Reshaping a nanobody against a bacterial ABC transporter

The target is an ABC transporter from Planctomycetaceae, or possibly one domain of it: MKFQLVLQFNGAVISDYDSLVDLESVLIDQIQVDGKTIVDGHDFGSSEMNLFMTVDDPAKVLSQIRTQIEHPLMNRFKAGYRPVSEDGFHAIWPESLHEFSIK

The starting binder is a nanobody of 124 residues: DVQLVESGGGLVQPGGSLRLSCAYSGSSYSFIAMDWYRQAPGKERELVAGIAIAYSAGADSTNYADSVKGRFTISRDSAKNTVYLQMNSLKPEDTAVYYCNAFFLKDDDLYDYWGQGTQVTVSS

Co-folded model of the target and the binder:
Amino acid sequence: MKFQLVLQFNGAVISDYDSLVDLESVLIDQIQVDGKTIVDGHDFGSSEMNLFMTVDDPAKVLSQIRTQIEHPLMNRFKAGYRPVSEDGFHAIWPESLHEFSIK
Amino acid sequence: DVQLVESGGGLVQPGGSLRLSCAYSGSSYSFIAMDWYRQAPGKERELVAGIAIAYSAGADSTNYADSVKGRFTISRDSAKNTVYLQMNSLKPEDTAVYYCNAFFLKDDDLYDYWGQGTQVTVSS
């Protein structure tokens, strides 16, 4: 079963597109090489930026990202996931996060 | 409201050590992560180290800039609401104002706050 994993950044970092694009490249280089994860790109909204991935195991991939990736944006996101066949997201990071949605 | 107080800076000789502290207080927001940044005169502010809090079975995750790996260690004491940056084998290049940047979650939104900074000077 495939899931969409989303990293979402606060809109206050909209002016930092270069850093987000750099993180996307780092994820391609360091996480996507597992052969099971696809970095699908990003989008840009009025209050948020989202980075999209297709994964087999959202919790495992998030753990890999959190422990393996060294980047200034690592503490600046919240995350959610959903089965690719469904619309609703499940909140996954930070651990105290109750709900997750894309606007 | 959230307040951050950095301390532990000062003047030290090359090869010396300092431990910076960032104490957070105020609002009942959930503390989730903290970064240390530094800014030397005429340079951009750069990430030094970060720590993200794991409340479940995992350990806290940490990250470091390449220039400080093996010399600096970030840690926390949740009982004191404080994050530490242990800086060993200090070099003149480490001279900068050091800032803590704390992250909190409230109503499923992520907020960040900056401390006022503490000066670290590595000089003979």

The site is mostly loops. One stretch of the target runs from a helix bearing Arg66 through Asn75, Arg76 and Lys78, another spans Trp93 to Glu99, and Asn10 and Val13 lie nearby. Numbering is sequential along each chain and follows no antibody scheme. All structures and outcomes here are computed, and none has been checked at the bench. Each mutant is made from the best design so far, the incumbent, and compared with it.

The first mutant changes the nanobody's alanine 33 to valine, leucine 105 to tyrosine and aspartate 109 to tyrosine, and it ranks far worse. Originally, Ala33 rests against target Asn75, Leu105 against target Ser96 and Leu97, and Asp109 forms a salt bridge with target Lys78. The mutant has no reliable modelled placement, so crowding and the missing charge are only plausible causes.

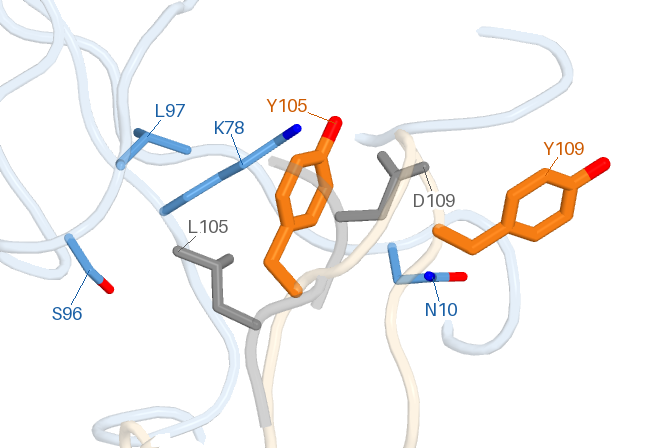
Leucine 105 to tyrosine and aspartate 109 to tyrosine are laid onto the earlier pose, with old side chains gray, new ones orange, and target Asn10, Lys78, Ser96 and Leu97 blue. Each close-up shows one of several predicted models, with close polar atoms joined by dashes; a bond that most other predictions lack is treated as absent in the text.

Changing asparagine 101 to phenylalanine and aspartate 108 to asparagine is expected to hurt. Asn101 hydrogen bonds to target Arg76, while Phe101 finds no lasting partner. Asn108 keeps the aspartate's contacts with target Lys78 and Leu97 through Glu99. That suggests position 101 is the costlier change, though hydrogen bonds to target Glu70 and Glu95 also disappear elsewhere.

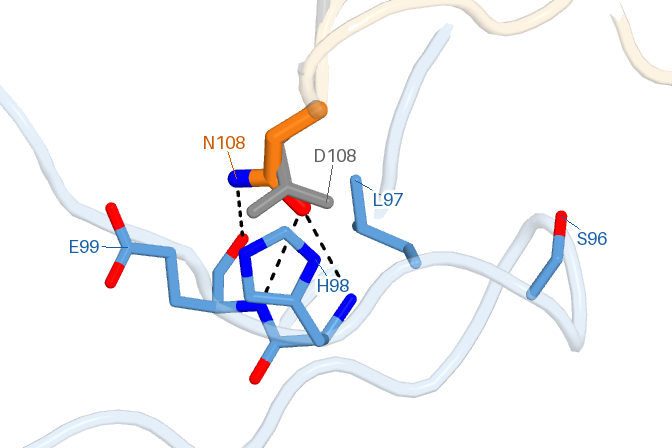
Aspartate 108 to asparagine appears beside target Ser96, Leu97, His98 and Glu99.

With isoleucine 51 to leucine, tyrosine 55 to phenylalanine and aspartate 108 to leucine, computed binding goes down sharply. Ile51 only grazes target Asn75, and Tyr55 bonds to target Glu95 through its backbone, which phenylalanine could also do. Leucine, however, cannot replace Asp108's hydrogen bonds to the backbone of target His98 and Glu99. Position 108 is the likeliest cause, but no trustworthy complex emerges to confirm it.

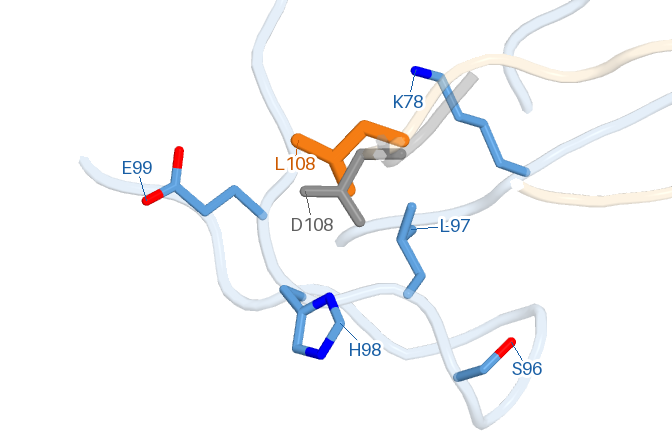
Aspartate 108 to leucine is laid onto the earlier pose near target Lys78 and Ser96 through Glu99.

A mutant carrying isoleucine 32 to glycine, phenylalanine 103 to leucine and aspartate 108 to tyrosine is far inferior by the score. Ile32 normally leans on target Pro94, and Phe103 on target Asn75 and Arg76. Glycine removes a packing side chain, and tyrosine may be too large for Asp108's polar niche. With the mutant's position uncertain, these effects cannot be separated.

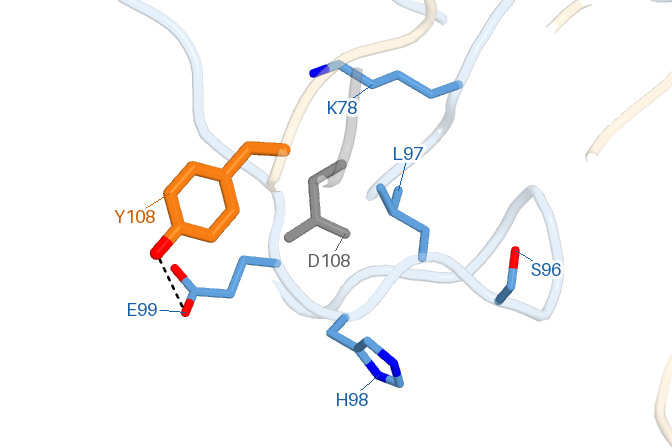
Aspartate 108 to tyrosine is shown with target Lys78 and Ser96 through Glu99.

Methionine 34 to asparagine, isoleucine 51 to leucine and phenylalanine 103 to leucine leave the ranking about level. Positions 34 and 51 give up only faint contact with target Asn75. Leu103 still lies against target Arg76 and reaches target Val13. Both leucines are tolerable here, which casts more suspicion on their earlier companions. The starting design remains the incumbent.

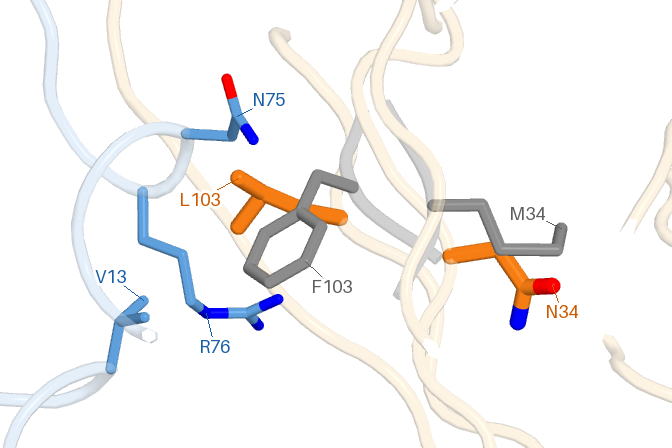
Phenylalanine 103 to leucine and methionine 34 to asparagine appear with target Val13, Asn75 and Arg76.

Next come alanine 33 to serine, alanine 52 to valine and serine 56 to glycine, which together rank worse. Both alanines sit near target Asn75, and Ser56 hydrogen bonds to target Glu95 through its backbone and side chain. Losing that hydroxyl or adding a branch at 52 could matter, but the modelled complex is too uncertain to say.

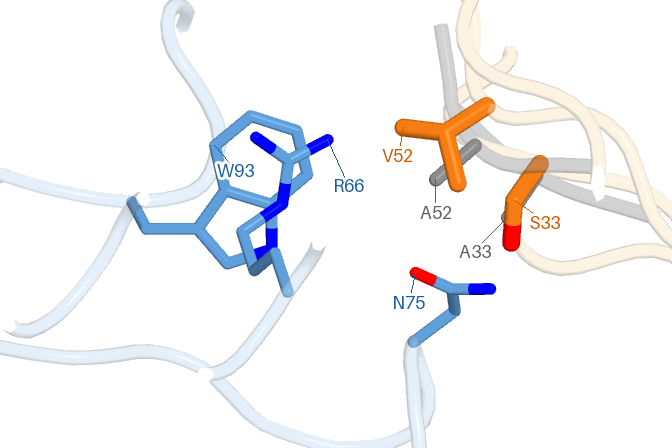
Alanine 52 to valine and alanine 33 to serine are drawn with target Arg66, Asn75 and Trp93.

After alanine 33 to glutamine and serine 56 to proline, computed binding holds roughly steady. Gln33 turns a packing contact with target Asn75 into a hydrogen bond, a natural pairing of amides. Proline has neither a hydroxyl nor a backbone NH, and the serine's bonds to target Glu95 vanish. Gains and losses may cancel, and neither mutation is kept.

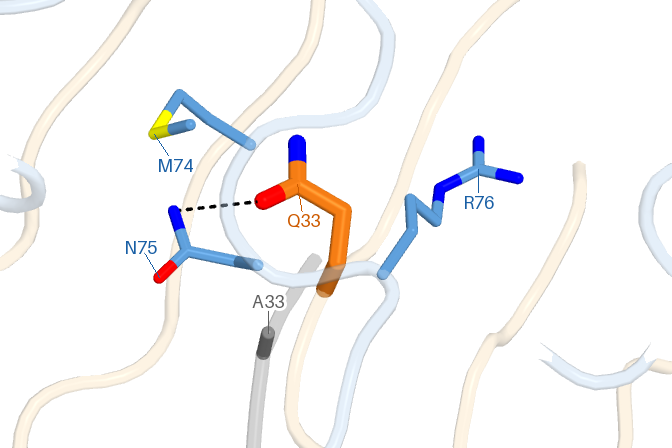
Alanine 33 to glutamine is shown beside target Met74, Asn75 and Arg76.

Isoleucine 32 to proline, isoleucine 53 to threonine and leucine 105 to lysine together rank far worse. Ile53 hardly reaches the target, but Ile32 presses against target Pro94, and Leu105 against target Ser96 and Leu97. Proline may distort the binder's loop, and lysine brings charge to a packing position. No dependable placement is available to test either idea.

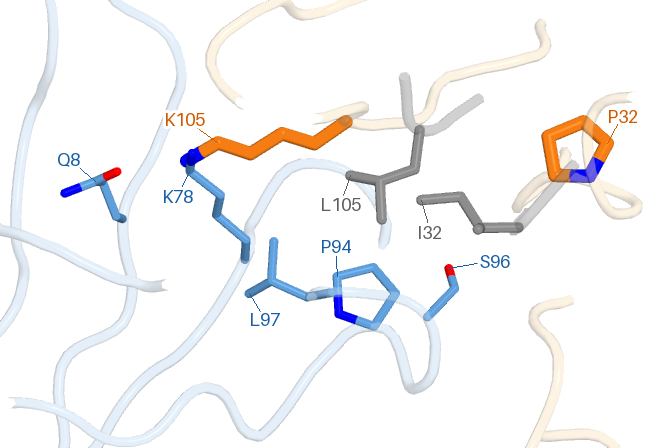
Leucine 105 to lysine and isoleucine 32 to proline are laid onto the earlier pose near target Lys78, Pro94, Ser96 and Leu97.

Isoleucine 32 to valine with alanine 54 to leucine is expected to help. Val32 preserves the contact with target Pro94, which the binder's Leu105 now reaches too. Where Ala54 merely brushes target Arg66 and Glu95, the longer leucine settles against target Trp93 and Glu95. Covering more surface probably explains the gain, although the mutations are not tested separately. Both enter the new incumbent.

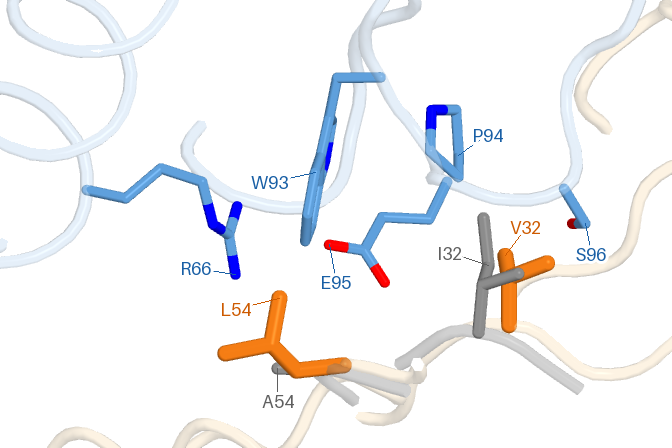
Isoleucine 32 to valine and alanine 54 to leucine appear with target Arg66 and Trp93 through Ser96.

Leucine 54 to asparagine and aspartate 112 to glycine send computed binding down. The polar Asn54 loses the leucine's packing against target Trp93 and Glu95. Gly112 gives up both a salt bridge to target Arg76 and contact with target Val13. Either loss could account for the drop.

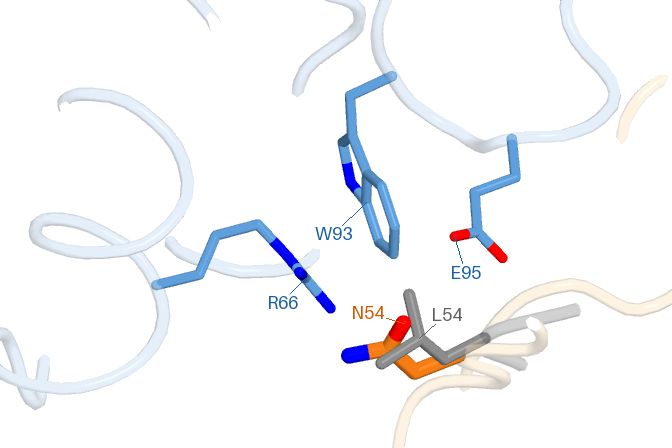
Leucine 54 to asparagine is drawn with target Arg66, Trp93 and Glu95.

The mutant with leucine 105 to valine and aspartate 108 to serine is about equal by the score and is not adopted. Val105 still touches target Pro94 and Leu97. Ser108 retains its backbone bond to target Lys78 but loses the bonds to target His98 and Glu99. Those bonds therefore seem dispensable here, and the earlier leucine and tyrosine at 108 may have suffered more from bulk or greasiness.

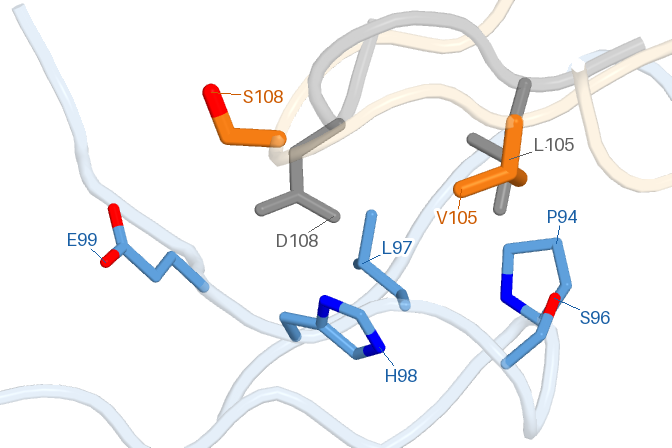
Aspartate 108 to serine and leucine 105 to valine appear with target Pro94 and Ser96 through Glu99.

With serine 30 to threonine, tyrosine 55 to glycine and alanine 57 to leucine, computed binding goes up. Ala57 has no stable partner, whereas Leu57 reaches a hydrophobic patch of target Ala59, Leu62 and Ile92. Thr30 just skims target Ser96, and Gly55 keeps the backbone bond to target Glu95. The new packing is a plausible contributor, though glycine's flexibility may matter too. All three carry forward.

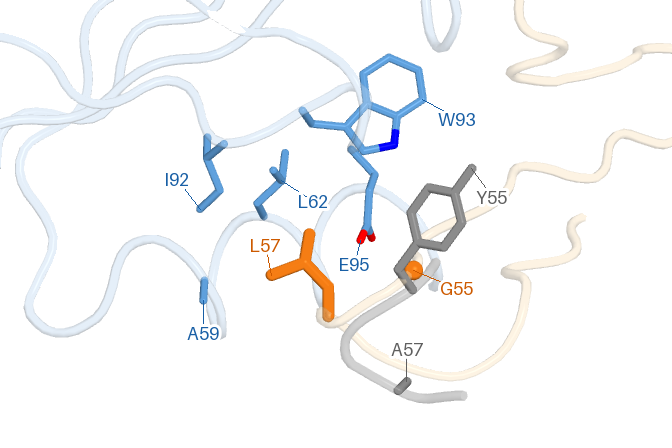
Alanine 57 to leucine and tyrosine 55 to glycine are shown near target Ala59, Leu62, Ile92 and Glu95, with the old binder laid onto the new pose.

Isoleucine 53 to leucine with phenylalanine 104 to valine is superior by the score and becomes the incumbent. The nanobody shifts on the target. The backbone at 53 trades its bond to target Trp93 for bonds to target Arg66 and Asn75, while Val32 engages target Asn75 and Thr30 bonds to target Ser96. Position 104 makes no lasting contact before or after, so the benefit seems indirect, perhaps through loop shape.

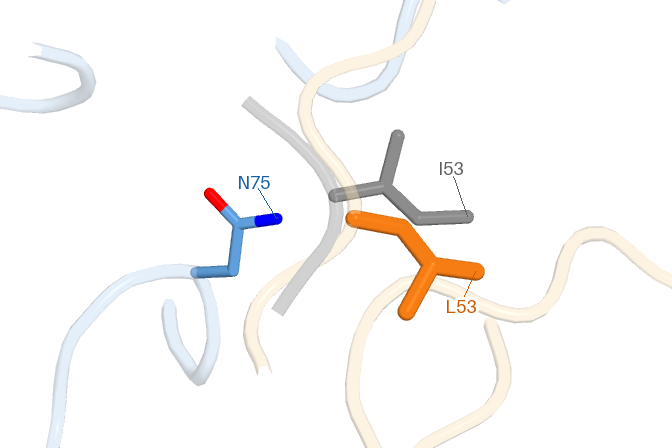
Isoleucine 53 to leucine is shown beside target Asn75, with the old binder laid onto the new pose.

Valine 32 to tyrosine, phenylalanine 103 to valine and aspartate 108 to glycine are expected to hurt badly. Val32 nestles among target Asn75, Trp93 and Pro94, where a ring may not fit. Valine may fall short of Phe103's reach to target Val13, Ile14 and Arg76, and glycine could loosen CDR3. These remain guesses, since the mutant cannot be placed with confidence.

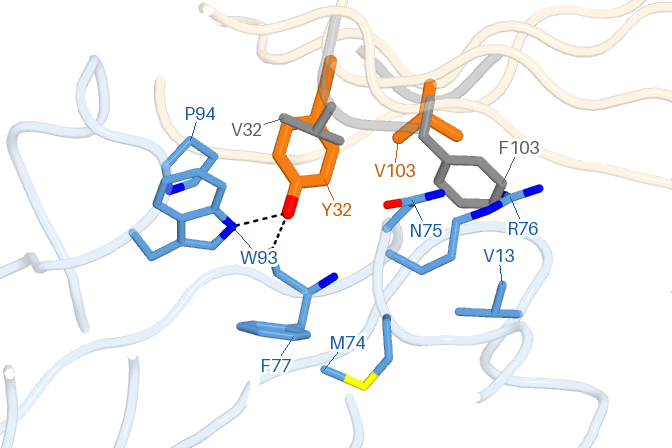
Valine 32 to tyrosine and phenylalanine 103 to valine appear with target Val13, Asn75, Arg76, Trp93 and Pro94.

Phenylalanine 103 to tyrosine and aspartate 112 to serine rank about the same, so the incumbent stays. Tyr103 covers the same target residues as phenylalanine. In the shifted pose Asp112 no longer pairs with target Arg76, so serine apparently has little to lose beyond some contact with target Val13.

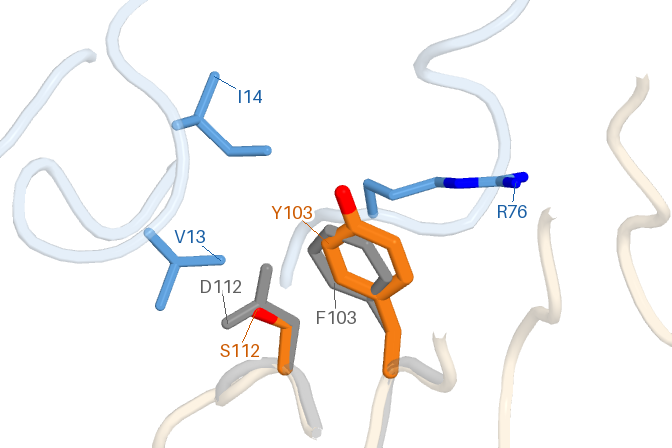
Phenylalanine 103 to tyrosine and aspartate 112 to serine are drawn with target Val13, Ile14 and Arg76.

Threonine 30 to serine, leucine 53 to isoleucine and glycine 55 to arginine drive computed binding far down. Position 30 loses its bond to target Ser96, position 53 its bonds to target Arg66 and Asn75, and Val32 lets go of target Asn75. Arg55 and Ser56 bond to target Glu95 instead. This resembles the earlier arrangement, suggesting that those bonds are a poor exchange.

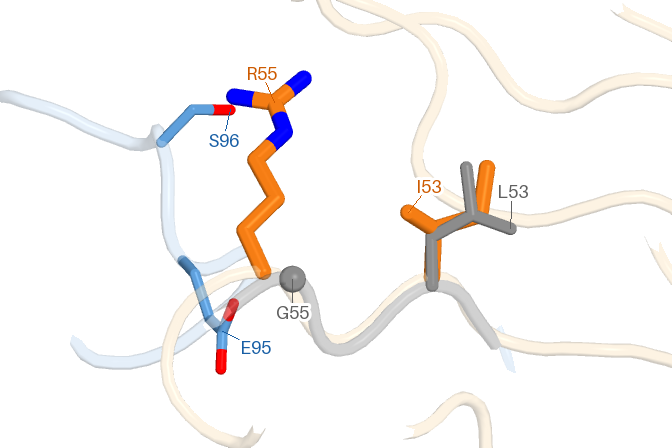
Leucine 53 to isoleucine and glycine 55 to arginine are shown near target Glu95 and Ser96, with the old binder laid onto the new pose.

The best design carries Thr30, Val32, Leu53, Leu54, Gly55, Leu57 and Val104, ranks far better than the start, and has a confidently predicted interface: DVQLVESGGGLVQPGGSLRLSCAYSGSSYTFVAMDWYRQAPGKERELVAGIALLGSLGADSTNYADSVKGRFTISRDSAKNTVYLQMNSLKPEDTAVYYCNAFVLKDDDLYDYWGQGTQVTVSS

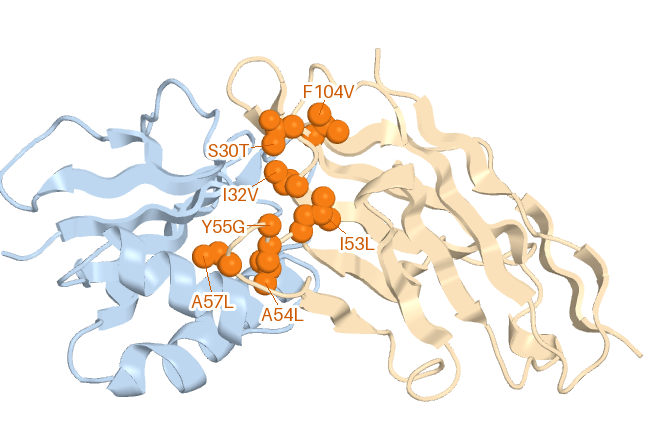
The whole final complex shows the target in pale blue, the binder in pale orange and side chains that differ from the start as orange spheres.

For this target, the predictions favor a binder that gathers around target Asn75 and Arg76, with backbone hydrogen bonds from binder positions 32, 34 and 53 and a salt bridge from Asp35. They favor a compact branched side chain at 32, threonine at 30, and leucines at 53, 54 and 57 around Gly55. In the final pose, Leu54 and Leu57 lie against target Arg66 and Thr67.

In CDR3, the predictions favor an aromatic ring or leucine at 103, an aliphatic residue at 105 and a small polar one, aspartate or serine, at 108. Asp109 pairs with target Lys78, and Leu110 covers target Arg76 and Phe77. The substitutions they weigh against are glycine, proline or tyrosine at 32, tyrosine or lysine at 105, and leucine, tyrosine or glycine at 108, with the caution that each appears only alongside other mutations.